# Reading a minibinder interface, edit by edit

The target is an acyl-CoA dehydrogenase/oxidase C-terminal domain-containing protein from Halobacteria, possibly just one domain of it.

Target sequence: MTWVKFPDGLGTVIVDFDDPGVEVSNHYTNMAGHEQTHYYMEDVVIPPENVLTRGEDAFKEQLKALNWERLAVASISNTWALAALEHALEYAQDREQFGQPIAEFQGLEWKLSEMVTHLEASRALTYRAAEDAVARGRVPDPLQTGAANLFSGQTAETVISEALQICGANGYQQGHPLEYLYRLQRGWRFAGGTDEVQKNTIARWLKRGGAPSLLN

Starting minibinder, 90 residues: MKEEVKKALKLLKKFLEKHGRERAFEDASFQFINLVNSEDFAPYQFKIFINLLDDIALGKSDESIIKKIDEILKALDEGDDEKVLKIVNR

The predicted pose of the binder on its target:
Amino acid sequence: MTWVKFPDGLGTVIVDFDDPGVEVSNHYTNMAGHEQTHYYMEDVVIPPENVLTRGEDAFKEQLKALNWERLAVASISNTWALAALEHALEYAQDREQFGQPIAEFQGLEWKLSEMVTHLEASRALTYRAAEDAVARGRVPDPLQTGAANLFSGQTAETVISEALQICGANGYQQGHPLEYLYRLQRGWRFAGGTDEVQKNTIARWLKRGGAPSLLN
Amino acid sequence: MKEEVKKALKLLKKFLEKHGRERAFEDASFQFINLVNSEDFAPYQFKIFINLLDDIALGKSDESIIKKIDEILKALDEGDDEKVLKIVNR
């Protein structure tokens, strides 16, 4: 599915990779070990049955899908952070130093408490935006969605990084769950838009609705 | 709406049975993105997938996760939305 410009506005179409006008240029392996494909389109003929949306309604449908996708990305980031936290907690409860599990030292307790606090705040932002949208029969609010996406990405990056630190050299080994989650989450920071895109969205909608829009 | 959720749950179950939890975690994440792009997406569907992703993240056994998927699929086939919510809210 891709966006194209029609005489009467934007729309979406299905493009077959086997179409003679499609040229695959490169395959890349990203930091997480996932393959990515670059391609070009020239003189591709779209049959009428492959036109999914066009005109004014196409833009509204794409905005709805984009905001739901941004919340899904936020939820996934929160879940990856939860996995990382559980790994770190299990390690901290098993690893002994100075005659006790390292989880018993106050400095580590405070670190775990901050990780939990940020993760729970991130989950609350994400669920609020999704539940409010469905309860009201509306597209997810752009400000709430932007905030949830921005905060979940930052929170997950921090929680996974701190989880690695708690596990020490063991978490740095290839094949360790935290090493994989760290690489995966780093790329996830771009999903649904960069941090700057989310900040711009938040600022635009805050200026339109003022502080009262936060009381939804 | 229910048919797309059932399809996604059956695919997740298949990945858990045949490819193991690490692959299922990635695939479930991408299936969730596809589901939220469906025309009739609802918070109910969101809760199903997040509950299952959380189970995988917390290291619950593949057998217990598959059993939960089967319970959800049965409740969906029976049209018992209250039972589905009960399963994903426990």

The site is mostly helical. The binder's second and third helices cover a largely nonpolar surface that includes target Trp68, Ala72, Ile76, Trp80, Leu82 and Trp188, with the target's charged Glu69, Arg123 and Glu131 alongside. Every structure and effect described here comes from computation rather than measurement.

## Variant 1

Binder Val36, in helix 2, rests against target Trp68, Glu69 and Ala72. Claim: p.Val36Leu is predicted to bind better than the starting design. Agree or disagree?

Prediction: Disagree; it should bind worse. No reliable placement emerges for this variant, perhaps because leucine is too long for the space valine fills.

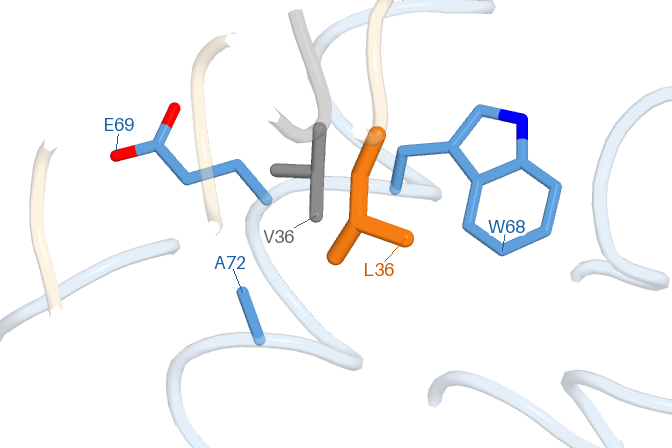
The p.Val36Leu edit, old side chain gray and new orange, with target Trp68, Glu69 and Ala72 in blue. Each close-up shows one of several predicted models, with close polar atoms joined by dashes; the text counts only contacts that most of the models share.

## Variant 2

Binder Ala42 lies in a loop and makes no consistent target contact. Might p.Ala42Glu be expected to bind more poorly?

Prediction: No; it should bind far better, and it becomes the current lead. Binder Phe25 gains packing against target Ala83, and binder Lys47 against target Glu131. The glutamate itself finds no steady partner, so direct contact does not explain the gain.

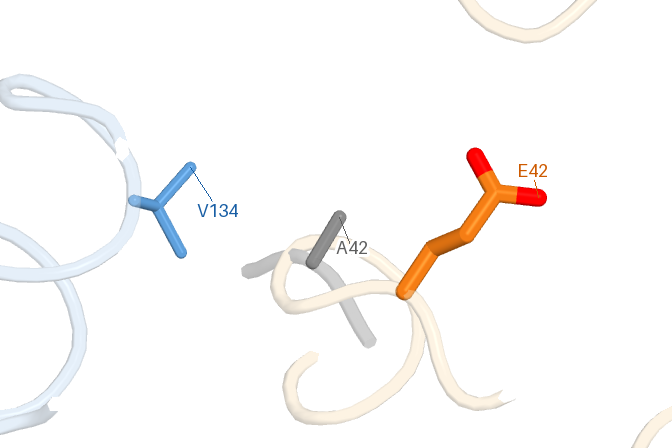
The p.Ala42Glu edit with target Val134.

## Variant 3

Binder Val36 meets target Trp68, Glu69 and Ala72, while binder Pro43, in helix 3, meets target Trp68 and Val134. Plainly, should p.Val36Ser + p.Pro43Tyr help or harm binding?

Prediction: It should harm it. Serine only grazes the target. Tyrosine lies against target Ala130, Glu131 and Val134 and hydrogen-bonds to Glu131, but leaves Trp68. Lost nonpolar packing may outweigh the new bond, though either edit could be responsible.

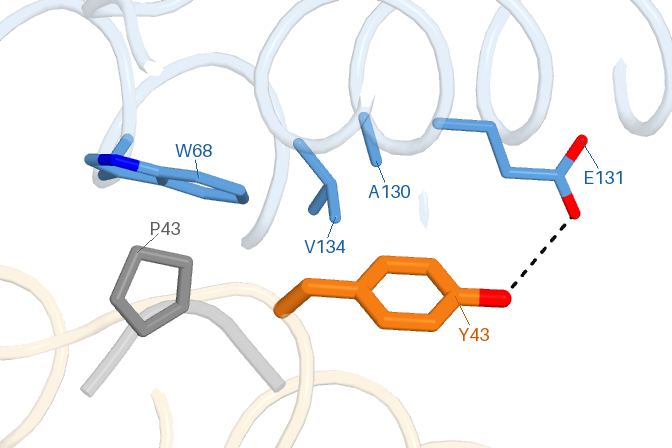
The p.Pro43Tyr edit with target Trp68, Ala130, Glu131 and Val134.

## Variant 4

Binder Glu22, in helix 2, just brushes target Pro177, and binder Pro43 sits against target Trp68 and Val134. What does p.Glu22Gln + p.Pro43Tyr do to predicted affinity?

Prediction: It lowers it sharply. Glutamine reaches target Tyr180, and tyrosine touches target Trp68, Ala130 and Val134. Elsewhere, binder Phe25, Asn37 and Phe46 lose their links to target Ala83, Glu69 and Ala72 respectively, suggesting a widely loosened fit.

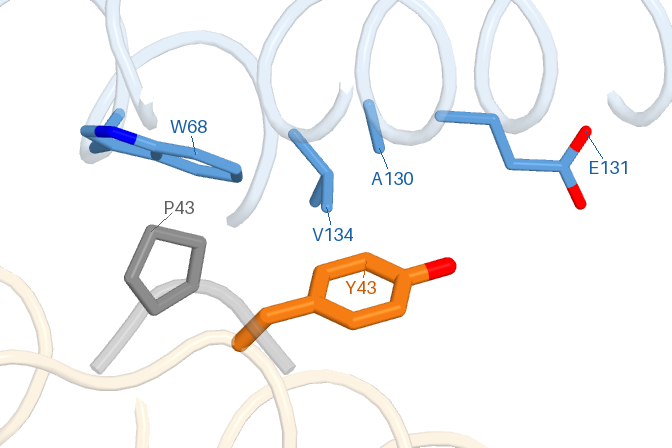
The p.Pro43Tyr edit beside target Trp68, Ala130, Glu131 and Val134.

## Variant 5

Binder Asn37, in helix 2, hydrogen-bonds to target Glu69. Claim: p.Asn37Gly is a better predicted binder than the current lead. Agree or disagree?

Prediction: Disagree; it should bind far worse. Glycine loses the bond and only skims target Trp68, and some distant packing disappears. Both the missing amide and glycine's tendency to destabilize helices may contribute.

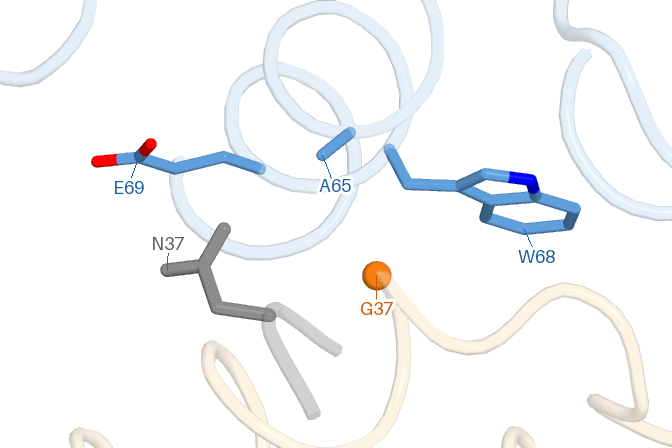
The p.Asn37Gly edit with target Ala65, Trp68 and Glu69.

## Variant 6

In helix 2, binder Ser29 touches target Ile76 and hydrogen-bonds to target Trp80. Binder Ile33 nestles among target Glu69, Ala72, Ile76 and Trp188. Might p.Ser29Ala + p.Ile33Tyr be expected to bind more poorly?

Prediction: Yes, much poorer binding is expected. Alanine keeps the packing but lacks serine's hydroxyl for the bond, and tyrosine retains only target Glu69. The ring may fit poorly where isoleucine sits, but the pair does not isolate that effect.

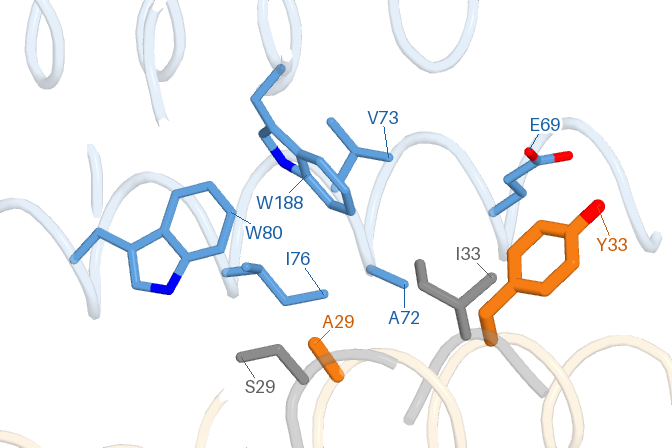
The p.Ser29Ala + p.Ile33Tyr edits with target Glu69, Ala72, Ile76, Trp80 and Trp188.

## Variant 7

Binder Pro43 leans on target Trp68 and Val134. Put plainly, should p.Pro43Tyr alone help or harm binding?

Prediction: It should harm it greatly. Tyrosine hydrogen-bonds to target Glu131 and keeps Val134, but binder Phe46, Lys47 and Ile50 lose packing against target Ala72, Glu131 and Tyr127 respectively. Replacing compact, rigid proline probably disturbs how helix 3 sits.

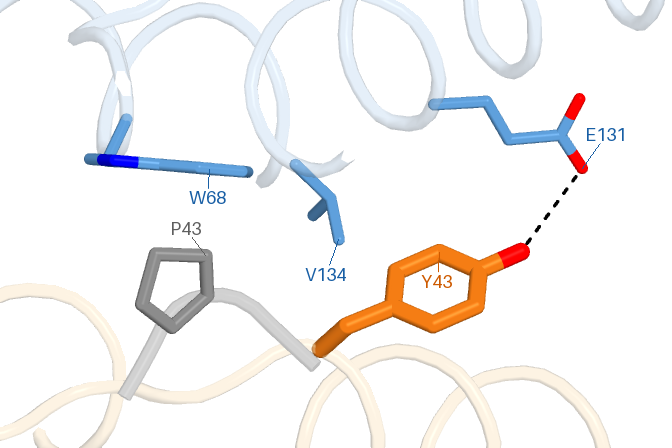
The p.Pro43Tyr edit with target Trp68, Glu131 and Val134.

## Variant 8

Binder Phe25, in helix 2, covers target Thr79, Trp80 and Ala83. Binder Asp54, in helix 3, hydrogen-bonds to target Thr79 and Tyr127, touches Leu82 and forms a salt bridge with Arg123. What does p.Phe25Met + p.Asp54Glu do to predicted affinity?

Prediction: It raises it, and both edits join the current lead. Methionine keeps target Trp80 and Ala83. Glutamate keeps target Leu82 and the salt bridge, though not the hydrogen bonds. Binder Glu22 now settles against target Pro177 and Tyr180, and binder Glu26 against target Leu184. More flexible side chains may ease the fit, but neither edit can be credited alone.

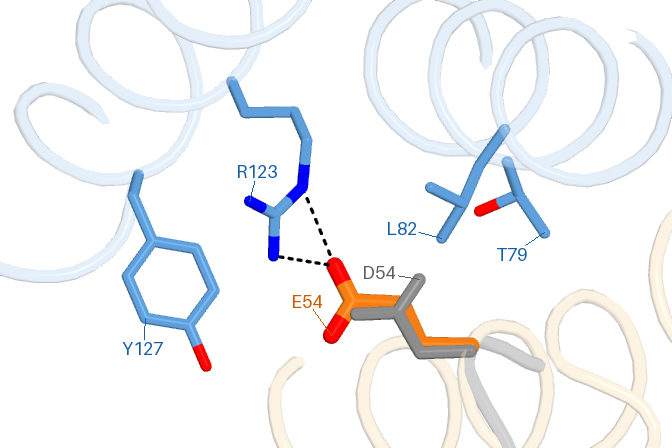
The p.Asp54Glu edit with target Thr79, Leu82, Arg123 and Tyr127.

## Variant 9

Binder Phe32, in helix 2, lies over target Ala72 and Ile76, while binder Glu54 touches target Leu82 and pairs with Arg123. Claim: p.Phe32Arg + p.Glu54Tyr is a better predicted binder than the current lead. Agree or disagree?

Prediction: Disagree; it should bind far worse. The binder shifts, with arginine keeping only target Ile76 and tyrosine meeting target Thr79, Leu82 and Ala83. Likely costs are the lost salt bridge and a charge placed on a nonpolar patch.

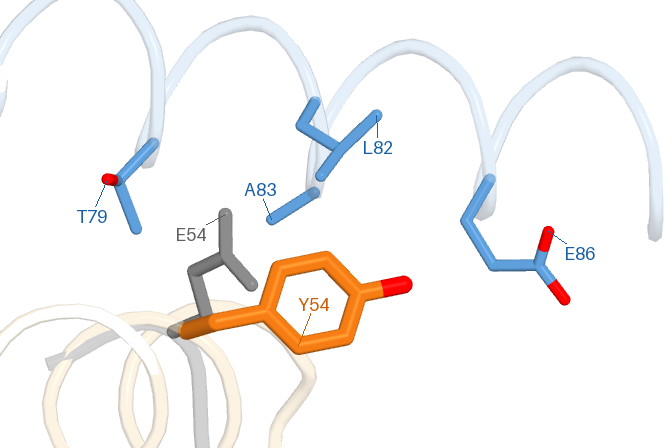
The p.Glu54Tyr edit with target Thr79, Leu82, Ala83 and Glu86, the old binder overlaid on the new pose.

## Variant 10

In helix 3, binder Lys47 now only grazes target Glu131, and binder Ile50 contacts target Ser75 and Tyr127. In plain terms, should p.Lys47Met + p.Ile50Val help or harm binding?

Prediction: It should help, and the current lead takes both edits. Methionine, valine and binder Glu54 all press against target Tyr127, although valine does not reach target Ser75. Fuller packing around that aromatic ring may explain the pair's advantage.

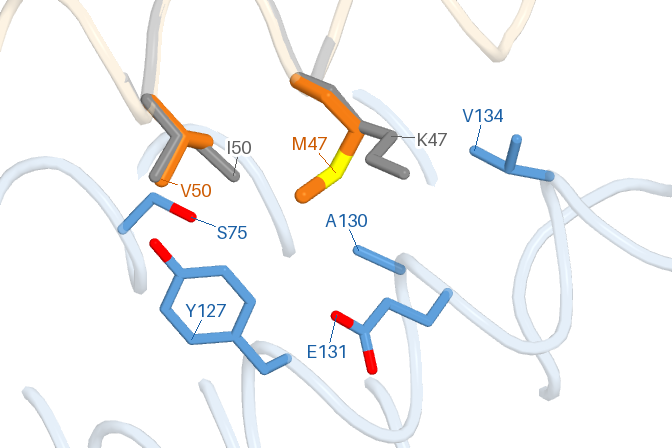
The p.Lys47Met + p.Ile50Val edits with target Ser75, Tyr127 and Glu131.

## Variant 11

Binder Val36 still fits against target Trp68, Glu69 and Ala72. What does p.Val36Ser alone do to predicted affinity?

Prediction: It lowers it. Serine keeps only target Trp68, and new contacts elsewhere apparently fail to compensate. Together with the leucine result, this suggests a preference for a compact nonpolar side chain.

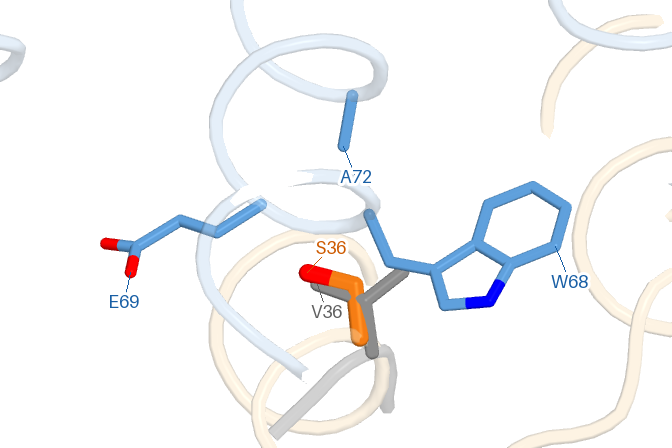
The p.Val36Ser edit with target Trp68, Glu69 and Ala72, the old binder overlaid on the new pose.

## Variant 12

Binder Asn37 hydrogen-bonds to target Glu69, and binder Pro43 contacts target Trp68 and Val134. Might p.Asn37Gly + p.Pro43Tyr be expected to bind more poorly?

Prediction: Yes, poorer binding is expected. Glycine has no lasting contact, while tyrosine meets target Ala130, Glu131 and Val134. Binder Glu42 gains a salt bridge to target Arg138, seemingly too little to offset the lost hydrogen bond and lost packing at target Ala72.

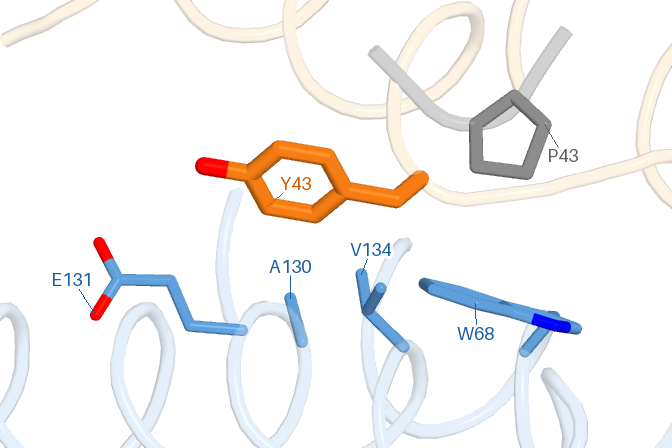
The p.Pro43Tyr edit near target Trp68, Ala130, Glu131 and Val134.

## Variant 13

Binder Phe32 covers target Ala72 and Ile76. Binder Phe46, in helix 3, sits among target Trp68, Leu71, Ala72 and Ala130. Plainly, should p.Phe32Tyr + p.Phe46Arg help or harm binding?

Prediction: It should harm it severely. The bound arrangement is too uncertain to assign contacts. Arginine's charge in nonpolar surroundings is a plausible cause, though tyrosine's added hydroxyl may also matter.

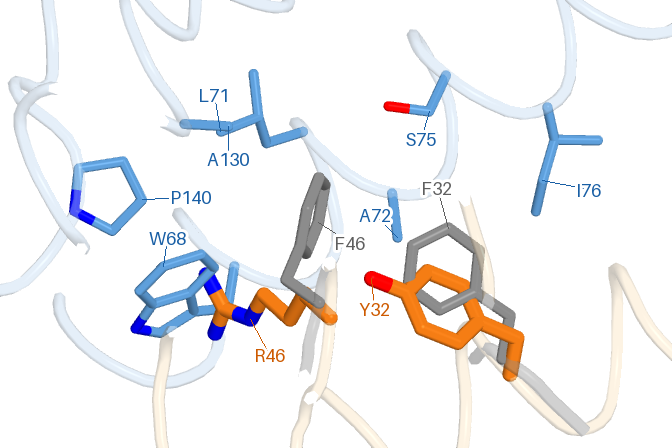
The p.Phe32Tyr + p.Phe46Arg edits, overlaid on the earlier pose, with target Trp68, Leu71, Ala72, Ile76 and Ala130.

## Variant 14

Binder Ser29 touches target Ile76 and hydrogen-bonds to Trp80, while binder Pro43 rests on target Trp68 and Val134. What does p.Ser29Ala + p.Pro43Tyr do to predicted affinity?

Prediction: It lowers it. Alanine forfeits the bond, and tyrosine trades target Trp68 for Ala130 and Glu131. As in every variant carrying this tyrosine, binder Phe46 loses target Ala72, again suggesting a disturbed helix 3.

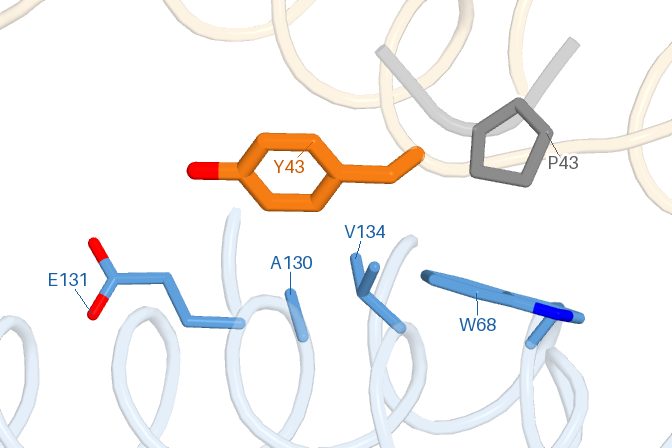
The p.Pro43Tyr edit alongside target Trp68, Ala130, Glu131 and Val134.

## Variant 15

In helix 3, binder Phe46 contacts target Trp68, Leu71, Ala72 and Ala130, and binder Leu53 touches target Thr79. Claim: p.Phe46Pro + p.Leu53Glu is a better predicted binder than the current lead. Agree or disagree?

Prediction: Disagree; it should bind far worse. The binder cannot be placed with confidence. Proline removes the aromatic ring and may distort the helix, while glutamate puts a charge where leucine supplies nonpolar packing.

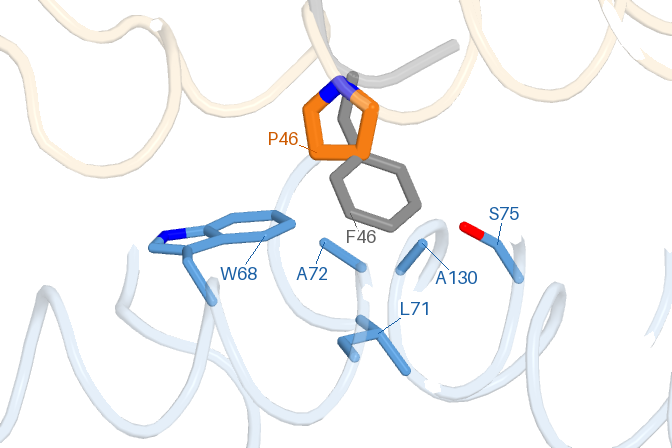
The p.Phe46Pro edit with target Trp68, Leu71, Ala72, Ser75 and Ala130.

## Variant 16

Binder Glu22 now hydrogen-bonds to target His87 and lies against target Pro177 and Tyr180. Might p.Glu22Gln be expected to bind more poorly?

Prediction: No; binding should be similar, and the current lead stands. Glutamine keeps only target Tyr180, against which binder Glu26 gains packing. The charge seems dispensable, which points to p.Pro43Tyr as the main cost in variant 4.

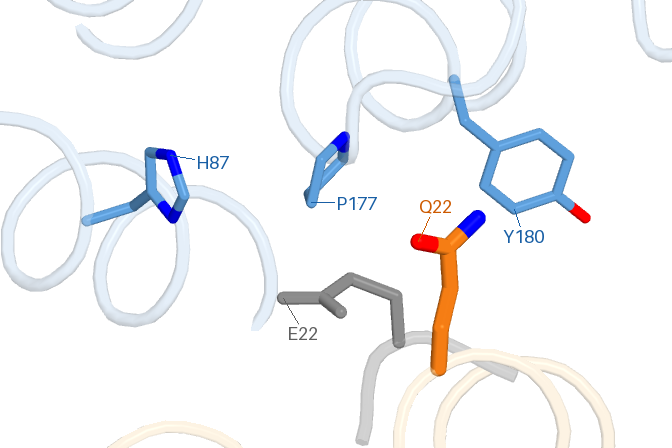
The p.Glu22Gln edit with target His87, Pro177 and Tyr180.

## What this target wants

The best design carries p.Phe25Met + p.Ala42Glu + p.Lys47Met + p.Ile50Val + p.Asp54Glu. It has a confidently modelled interface and is predicted to bind far better than the start.

Final sequence: MKEEVKKALKLLKKFLEKHGRERAMEDASFQFINLVNSEDFEPYQFMIFVNLLEDIALGKSDESIIKKIDEILKALDEGDDEKVLKIVNR

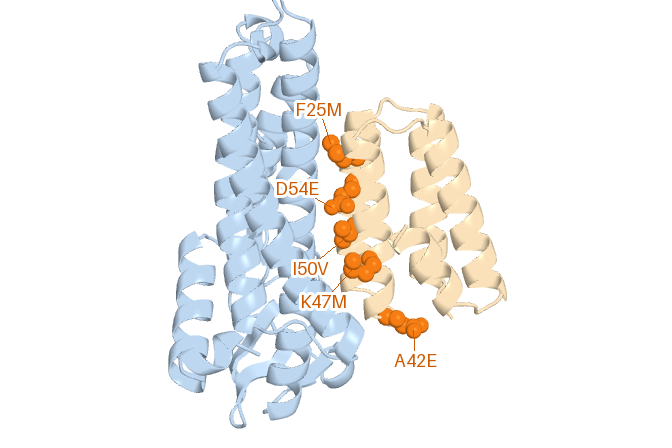
The final complex, target pale blue and binder pale orange, with side chains that differ from the start as orange spheres.

The predictions favor a nonpolar center, with binder Phe32, Ile33, Val36 and Phe46 over target Trp68, Ala72 and Ile76, and compact binder Pro43 beside them. They favor keeping binder Asn37 bonded to target Glu69 and, less certainly, binder Ser29 to target Trp80.

They also favor two binder pairs, each tested only together: Met47 with Val50 around target Tyr127, and Met25 with Glu54, facing target Trp80 and Arg123 respectively. Glutamate is strongly favored at binder position 42 for reasons that remain unclear, while position 22 accepts glutamate or glutamine.

In the binder, the predictions argue against leucine or serine at 36, glycine at 37 and tyrosine at 43. On the weaker evidence of paired edits, they also discourage charges at 32, 46 or 53, proline at 46, and tyrosine at 33 or 54.